The target was a surface-adhesin protein E-like domain-containing protein from an unclassified Sphingomonas.

Target sequence: MLMVAQDDNPWRKVATADTGAIWSVRANDLANEGEMNPVFWATADYSADRTVRVRSSKRRFAIDCAAATYQVLANIDYDPQGNVVDSTNEAANRYRHRPIAPETIGEELAKAACPTGKYGG

Starting nanobody, numbered sequentially along the chain: QVQLVESGGGLVQPGGSLRLSCAASGFTFISRIMGWFRQDPGKEREFVAALTKSGGNTAYADSVKGRFTISRDNAKNTLYLQMNNPKPEDTAVYYCARFQEGFDYEDIKDYGYWGQGTQVTVSS

This is the structural model for those sequences.
Amino acid sequence: MLMVAQDDNPWRKVATADTGAIWSVRANDLANEGEMNPVFWATADYSADRTVRVRSSKRRFAIDCAAATYQVLANIDYDPQGNVVDSTNEAANRYRHRPIAPETIGEELAKAACPTGKYGG
Amino acid sequence: QVQLVESGGGLVQPGGSLRLSCAASGFTFISRIMGWFRQDPGKEREFVAALTKSGGNTAYADSVKGRFTISRDNAKNTLYLQMNNPKPEDTAVYYCARFQEGFDYEDIKDYGYWGQGTQVTVSS
Repeated sequence: MLMVAQDDNPWRKVATADTGAIWSVRANDLANEGEMNPVFWATADYSADRTVRVRSSKRRFAIDCAAATYQVLANIDYDPQGNVVDSTNEAANRYRHRPIAPETIGEELAKAACPTGKYGG
Repeated sequence: QVQLVESGGGLVQPGGSLRLSCAASGFTFISRIMGWFRQDPGKEREFVAALTKSGGNTAYADSVKGRFTISRDNAKNTLYLQMNNPKPEDTAVYYCARFQEGFDYEDIKDYGYWGQGTQVTVSS
């Protein structure tokens, strides 16, 4: 779905974790529906998960859909007031293109980012 | 009120065995991926082992494969690490950890809750 007229780059909810955390992706980062190596921003809203100390996170991922691997390019954690309380950059994560583990929210995010039916193959 | 309490650490001879336990409370244990990490003085905390929600998938650090076994008893809300044939380099504080969310059981940043740790010392 492209929502250019009402919202130039909306967050699209893609998963609710077992913890209640809500994960969303930046819609325009995934506008190329055939992209087998998407790079995208995702957010997690932890407000329903009392077991997590930060309020929200913003993470940038690179996925290799055929290989089912990922790389974290950035991670930014926010407190309840919206202040940044932790962050990492692309250089720190560049070399860790790793297999996506089964039964994780990351697997759900990757399936949402990859072309329909193309995750893992 | 999430609590992870490790026990069973202590002194062990090389080639012996030791079983670590982690009593979990304050969350639905069966629905969570769990792991063990360890930290040697002066070093960063490192991955040891993880076990999935289903119990059907495990991961181990290369340094412990074939010697350590991770398991869980969901009726007792307890995670275990069976340490067989320990070596002096296995000396460390061992931490039970609950996976929060992410992609990778081996990534420390994907774990959101930690126990206080239990010391394991393998005599040289």

All structures and binding effects described here were computed rather than measured.

The first round tested Glu101Ile/Tyr105Leu/Lys109Glu in the binder's CDR3. Glu101 had hydrogen-bonded to target Thr19 and Trp23, Tyr105 to the backbone of target Pro102, and Lys109 had no regular partner. The variant was a far poorer predicted binder, so the starting design remained the reference, the best so far. No reliable pose emerged, possibly because aliphatic side chains could not replace those hydrogen bonds.

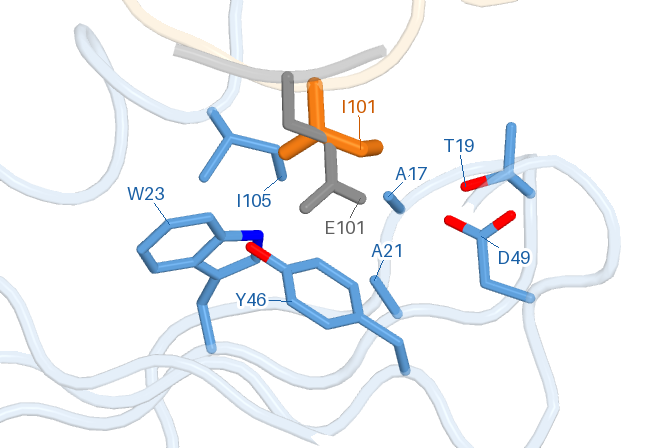
Glu101Ile near target Thr19 and Trp23, with the old side chain gray, the new one orange and target residues blue. Dashes in these pictures mark polar contacts in a single prediction; only those that persist from model to model count as bonds in the text.

Asp104Ser/Tyr105Phe changed neighboring CDR3 residues. Asp104 had lain against target Tyr70 and formed a salt bridge with target Arg98, while Tyr105 rested on target Ala101 and Thr104. The ranking was essentially unchanged, and the reference stayed. Phe105 lost the hydroxyl's bond but packed against target Pro102, and binder Asp107 took over the salt bridge, perhaps compensating.

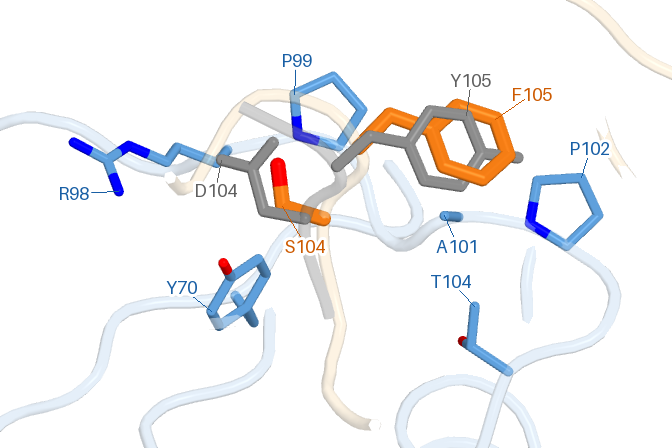
Asp104Ser/Tyr105Phe with target Tyr70, Arg98 and Pro102.

Next came Asp107Pro/Tyr113Phe, also in CDR3. Asp107 had only grazed target Tyr70, and Tyr113 had packed against target Thr51 and bonded to its backbone. The pair was predicted to stabilize the complex and became the reference. Phe113 kept the packing without the bond, and binder Asn57 reached target Pro102. Proline may have stiffened the loop, but the contacts offered no clear explanation.

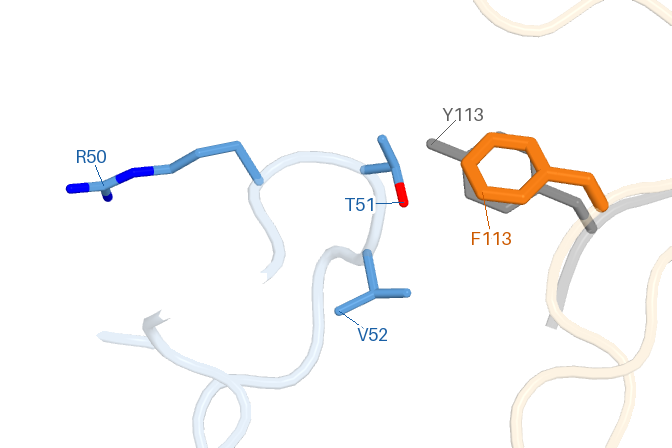
Tyr113Phe beside target Thr51.

Round four combined Ile33Asn/Glu101Leu/Gly102Leu. Ile33, in CDR1, had brushed target Glu103 and Thr104; Glu101 had bonded to target Trp23, and Gly102 had paired backbone to backbone with target Gly106. A large predicted loss followed, without a dependable pose. Such a close backbone approach, at a target helix, may have left no room for leucine.

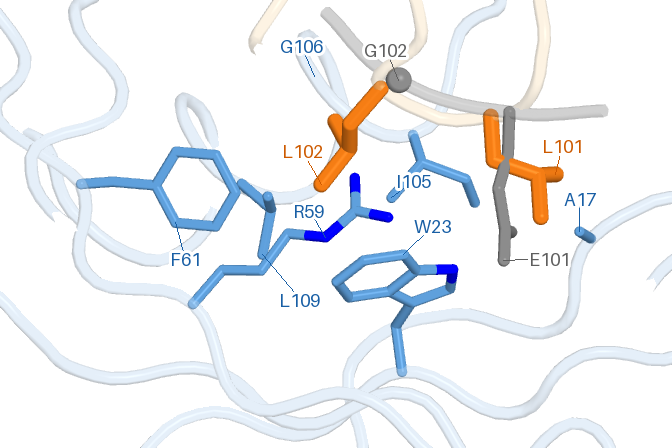
Glu101Leu/Gly102Leu near target Trp23 and Gly106.

Ser31Asn/Phe99Leu/Gly102Pro altered a CDR1 serine at the edge of target Asp18, a CDR3 ring resting on target Thr104, and the same glycine. This variant ranked far worse and could not be placed with confidence. Proline lacks an amide hydrogen and restricts the backbone, so it could have disrupted the glycine's pairing, though the other mutations may have contributed.

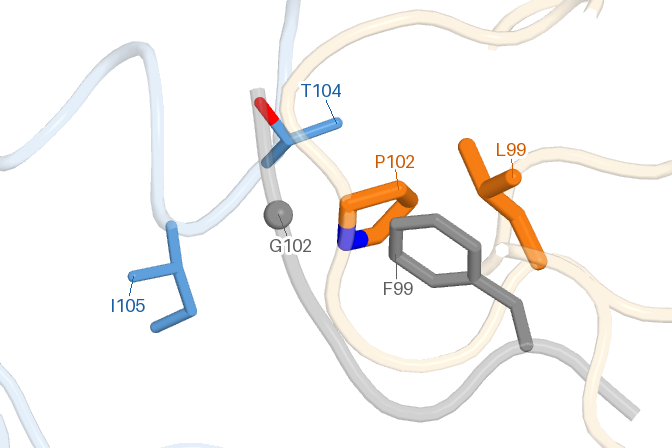
Phe99Leu/Gly102Pro near target Thr104 and Ile105.

In Asp104Trp/Asp110Trp, the CDR3 aspartates being replaced had formed salt bridges with target Arg98 and Arg59, respectively. The change was expected to reduce affinity sharply, and the model found no convincing pose. Since serine had been tolerated at 104, tryptophan's bulk or the loss of Asp110 seemed likelier causes than the missing charge at 104.

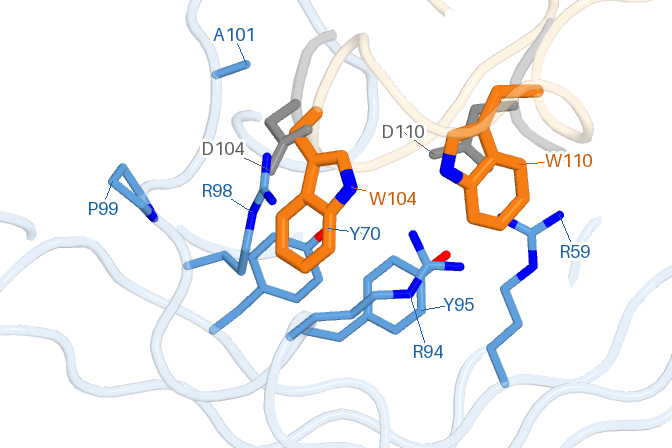
Asp104Trp/Asp110Trp near target Arg59, Tyr70 and Arg98.

Round seven introduced Gln100Lys/Lys109Val into CDR3. Gln100 had bonded to target Asp49 and touched Val52, while Lys109 sat near the like charge of target Arg59. The result was a poorer predicted binder. Lys100 kept the Val52 contact but did not pair with Asp49, and binder Asp104 lost a hydrogen bond to target Tyr70. These losses apparently outweighed any relief of repulsion.

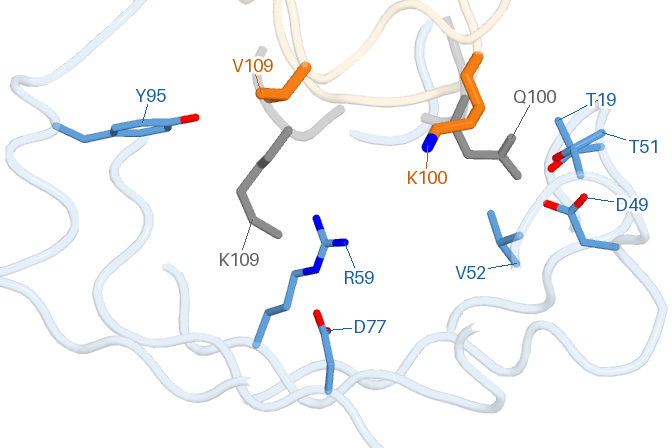
Gln100Lys/Lys109Val with target Asp49, Val52 and Arg59.

Ser54Gly/Glu106Pro/Phe113Leu spanned CDR2 and CDR3. Ser54 had bonded to target Glu103, Glu106 had formed a salt bridge with target Arg98, and Phe113 had leaned on target Thr51. The combination was predicted to destabilize the complex severely, leaving no trustworthy pose. Removing polar contacts while constraining the loop could account for this, but no single mutation could be blamed.

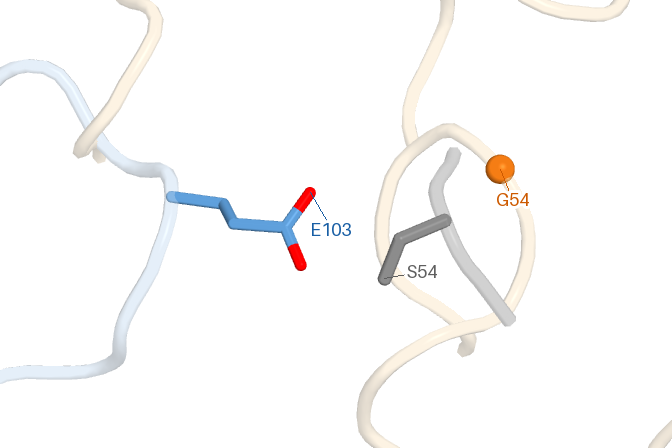
Ser54Gly, laid onto the earlier design's pose, beside target Glu103.

The ninth round tried Thr52Ser/Gln100His/Asp104Ser. Thr52, in CDR2, had bonded to target Glu103, Gln100 to target Asp49, and Asp104 to target Tyr70 and Arg98. This set was expected to enhance affinity and was adopted as the reference. Ser52 preserved its bond, and His100 held Asp49 while adding packing against target Thr19. Ser104 kept the Tyr70 bond and traded the salt bridge for a bond to the backbone of target Pro99. A closer polar fit probably helped, although the credit could not be divided.

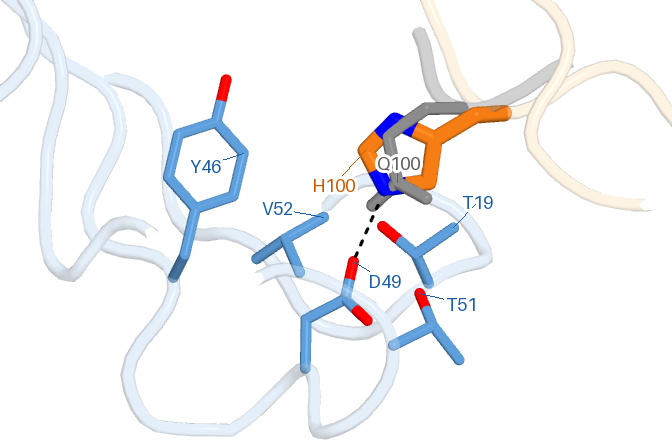
Gln100His among target Thr19, Asp49 and Val52.

Asn57Asp/Tyr105Phe followed. Asn57, in CDR2, had bonded to target Glu103, and Tyr105 to the backbone of target Pro102. The variant ranked worse. Both bonds disappeared, as did those from binder Ser52 to target Glu103 and binder Ser104 to target Tyr70. Because Phe105 had appeared earlier without a net penalty, repulsion between Asp57 and the target glutamate was a plausible cause.

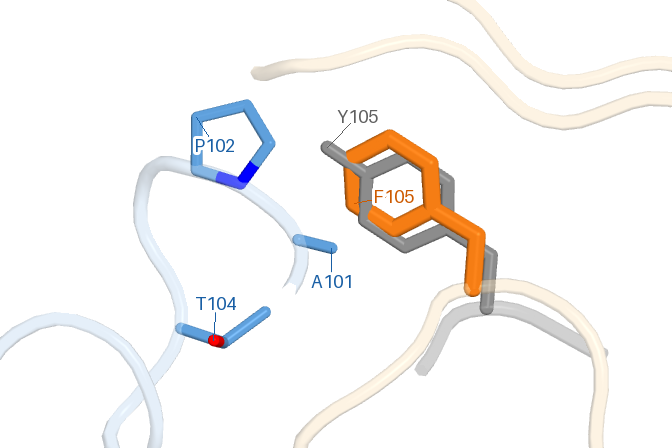
Tyr105Phe with target Ala101, Pro102 and Thr104.

Round eleven made Ser52Asn/Phe103Ile. Ser52 had bonded to target Glu103, while Phe103, in CDR3, had filled a hydrophobic pocket lined by target Phe61, Tyr70, Ile100, Gly106 and Leu109. The predicted loss was large, and the pose became uncertain. Branched isoleucine may have fitted the pocket badly, or asparagine may have crowded Glu103.

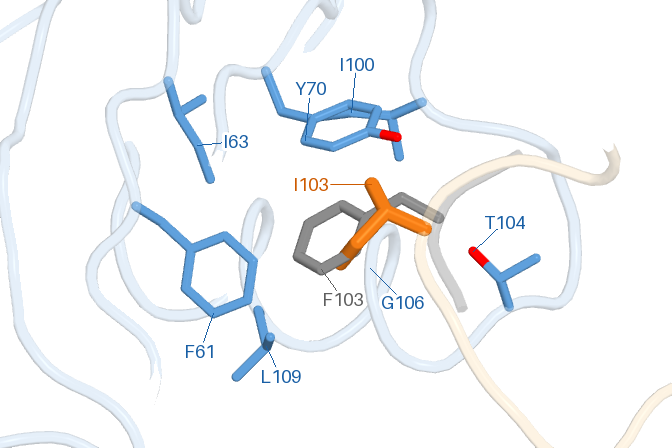
Phe103Ile among target Phe61, Tyr70, Ile100 and Leu109.

Ile33Val/Phe103Leu changed the same pocket residue, together with the CDR1 isoleucine that skimmed target Glu103 and Thr104. It was predicted to destabilize the complex. Leu103 stayed in the pocket but no longer reached target Ile100; binder Gly102 lost its backbone bond, and binder Glu101 its contact with target Tyr46. The full aromatic ring appeared to help seat the surrounding loop.

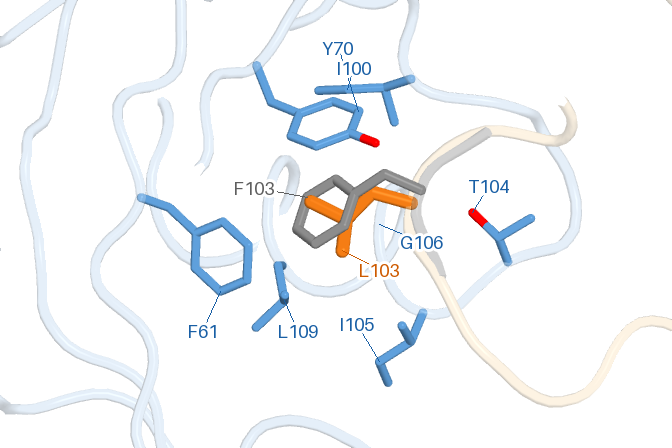
Phe103Leu among target Phe61, Tyr70, Ile100 and Leu109.

With His100Gln/Ser104Leu, the residues replaced had bonded to target Asp49 and to target Tyr70 and Pro99, respectively. The design ranked far worse and had no well-defined pose. Glutamine had served at 100 in earlier references, which pointed to Leu104, a larger side chain unable to form hydrogen bonds.

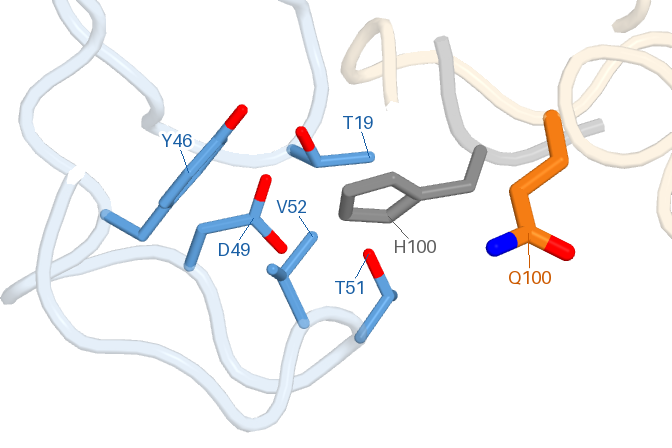
His100Gln near target Thr19, Asp49 and Val52.

Round fourteen paired Ser52Lys/Phe99Leu, at residues that had contacted target Glu103 and Thr104, respectively. Affinity was expected to fall steeply, and no credible pose was found. Despite its complementary charge, lysine may have been too long for a site that accepted serine and threonine. Losing the ring at 99 was an equally possible cause.

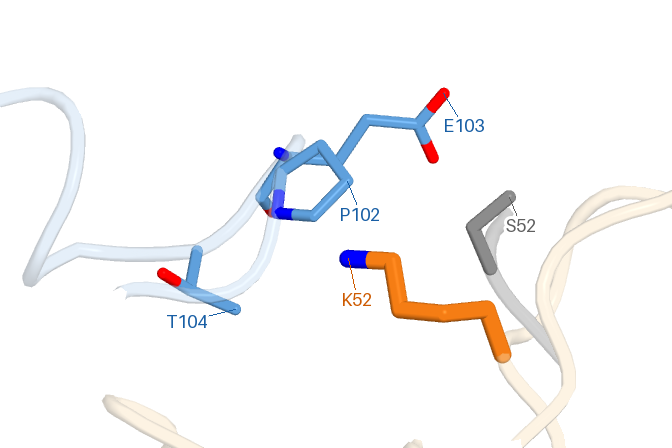
Ser52Lys beside target Pro102, Glu103 and Thr104.

His100Met/Glu101Asp/Tyr105Phe came next. His100 had bonded to target Asp49 and Tyr105 to target Pro102; in this reference, Glu101 bonded to target Trp23 and Tyr46 and formed a salt bridge with target Arg59. The outcome was a predicted loss. Met100 touched only target Thr51, Phe105 lacked the backbone bond, and Asp101 made only glancing contacts. Aspartate kept the charge but seemed too short to reach the same partners.

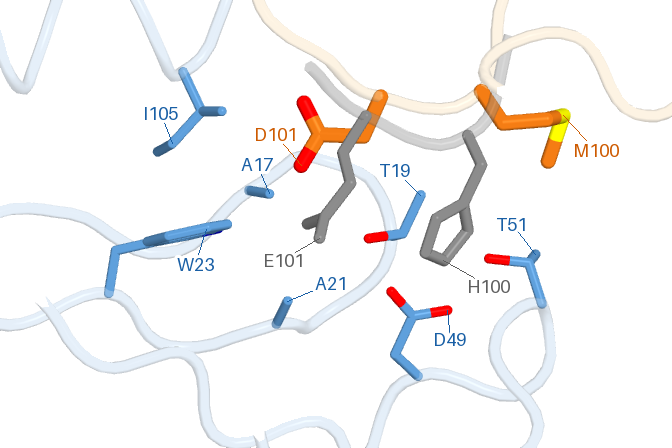
His100Met/Glu101Asp near target Trp23, Asp49 and Thr51.

Lys53Ile/Glu101Tyr/Ser104Leu replaced a CDR2 lysine that had formed a salt bridge with target Asp18, along with the glutamate facing target Arg59 and the serine bonded to target Tyr70. It was a much poorer predicted binder, with no secure pose. The loss of complementary charges, plus bulk at 104, offered a likely explanation.

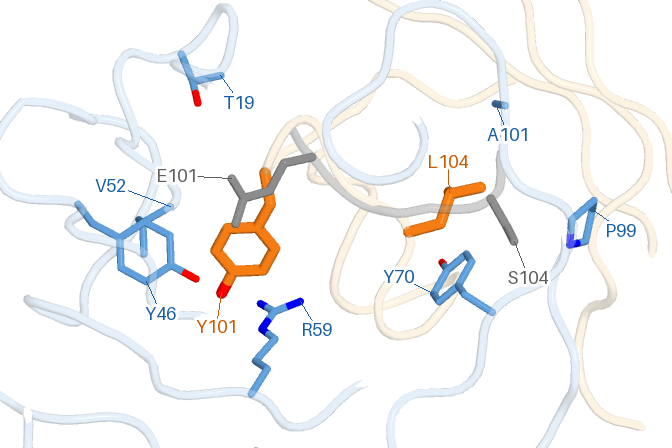
Glu101Tyr/Ser104Leu near target Tyr46, Arg59 and Tyr70.

Round seventeen tested Gly56Arg/Phe99Tyr. Gly56, in CDR2, had no lasting target contact, and Phe99 had rested on target Thr104. A predicted gain made this the new reference. Tyr99 retained the packing and Arg56 found no consistent partner, so their contacts did not explain the improvement.

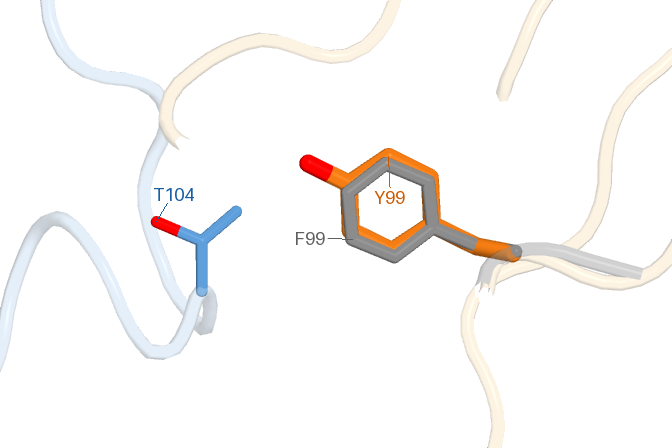
Phe99Tyr beside target Thr104.

That variant was the best overall, carrying Thr52Ser/Gly56Arg/Phe99Tyr/Gln100His/Asp104Ser/Asp107Pro/Tyr113Phe. It ranked far better than the start, and its predicted interface was moderately confident.

Final sequence: QVQLVESGGGLVQPGGSLRLSCAASGFTFISRIMGWFRQDPGKEREFVAALSKSGRNTAYADSVKGRFTISRDNAKNTLYLQMNNPKPEDTAVYYCARYHEGFSYEPIKDYGFWGQGTQVTVSS

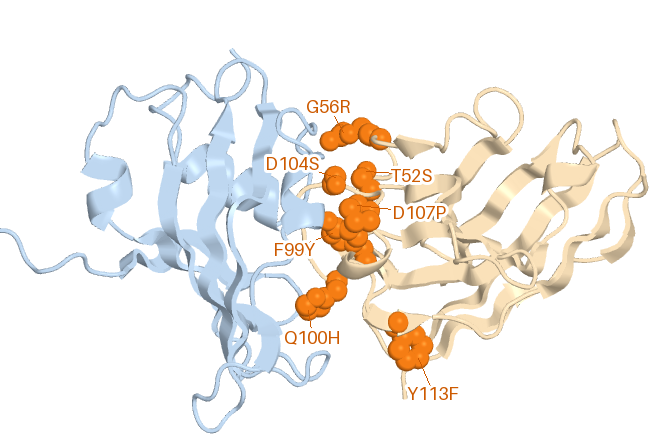
The final complex, with the target pale blue, the binder pale orange and side chains that differ from the start as orange spheres.

Although mutations were never tested singly, the predictions favored a consistent CDR3 core. Binder Phe103 filled the target's hydrophobic pocket, Gly102 allowed backbone pairing with target Gly106, and Glu101 supplied the length and charge to reach target Trp23, Tyr46 and Arg59. Around that core they favored an aromatic ring at 99 against target Thr104, histidine at 100 toward target Asp49, a small polar residue at 104 beside target Tyr70, and, less firmly, tyrosine at 105. In CDR2, they favored compact, neutral hydrogen-bond donors at 52, 54 and 57 around target Glu103, with Lys53 facing target Asp18. The changes to avoid, on these predictions, were replacing Glu101 or Gly102, aliphatic residues at 99 or 103, bulk at 52 or 104, and negative charge beside target Glu103.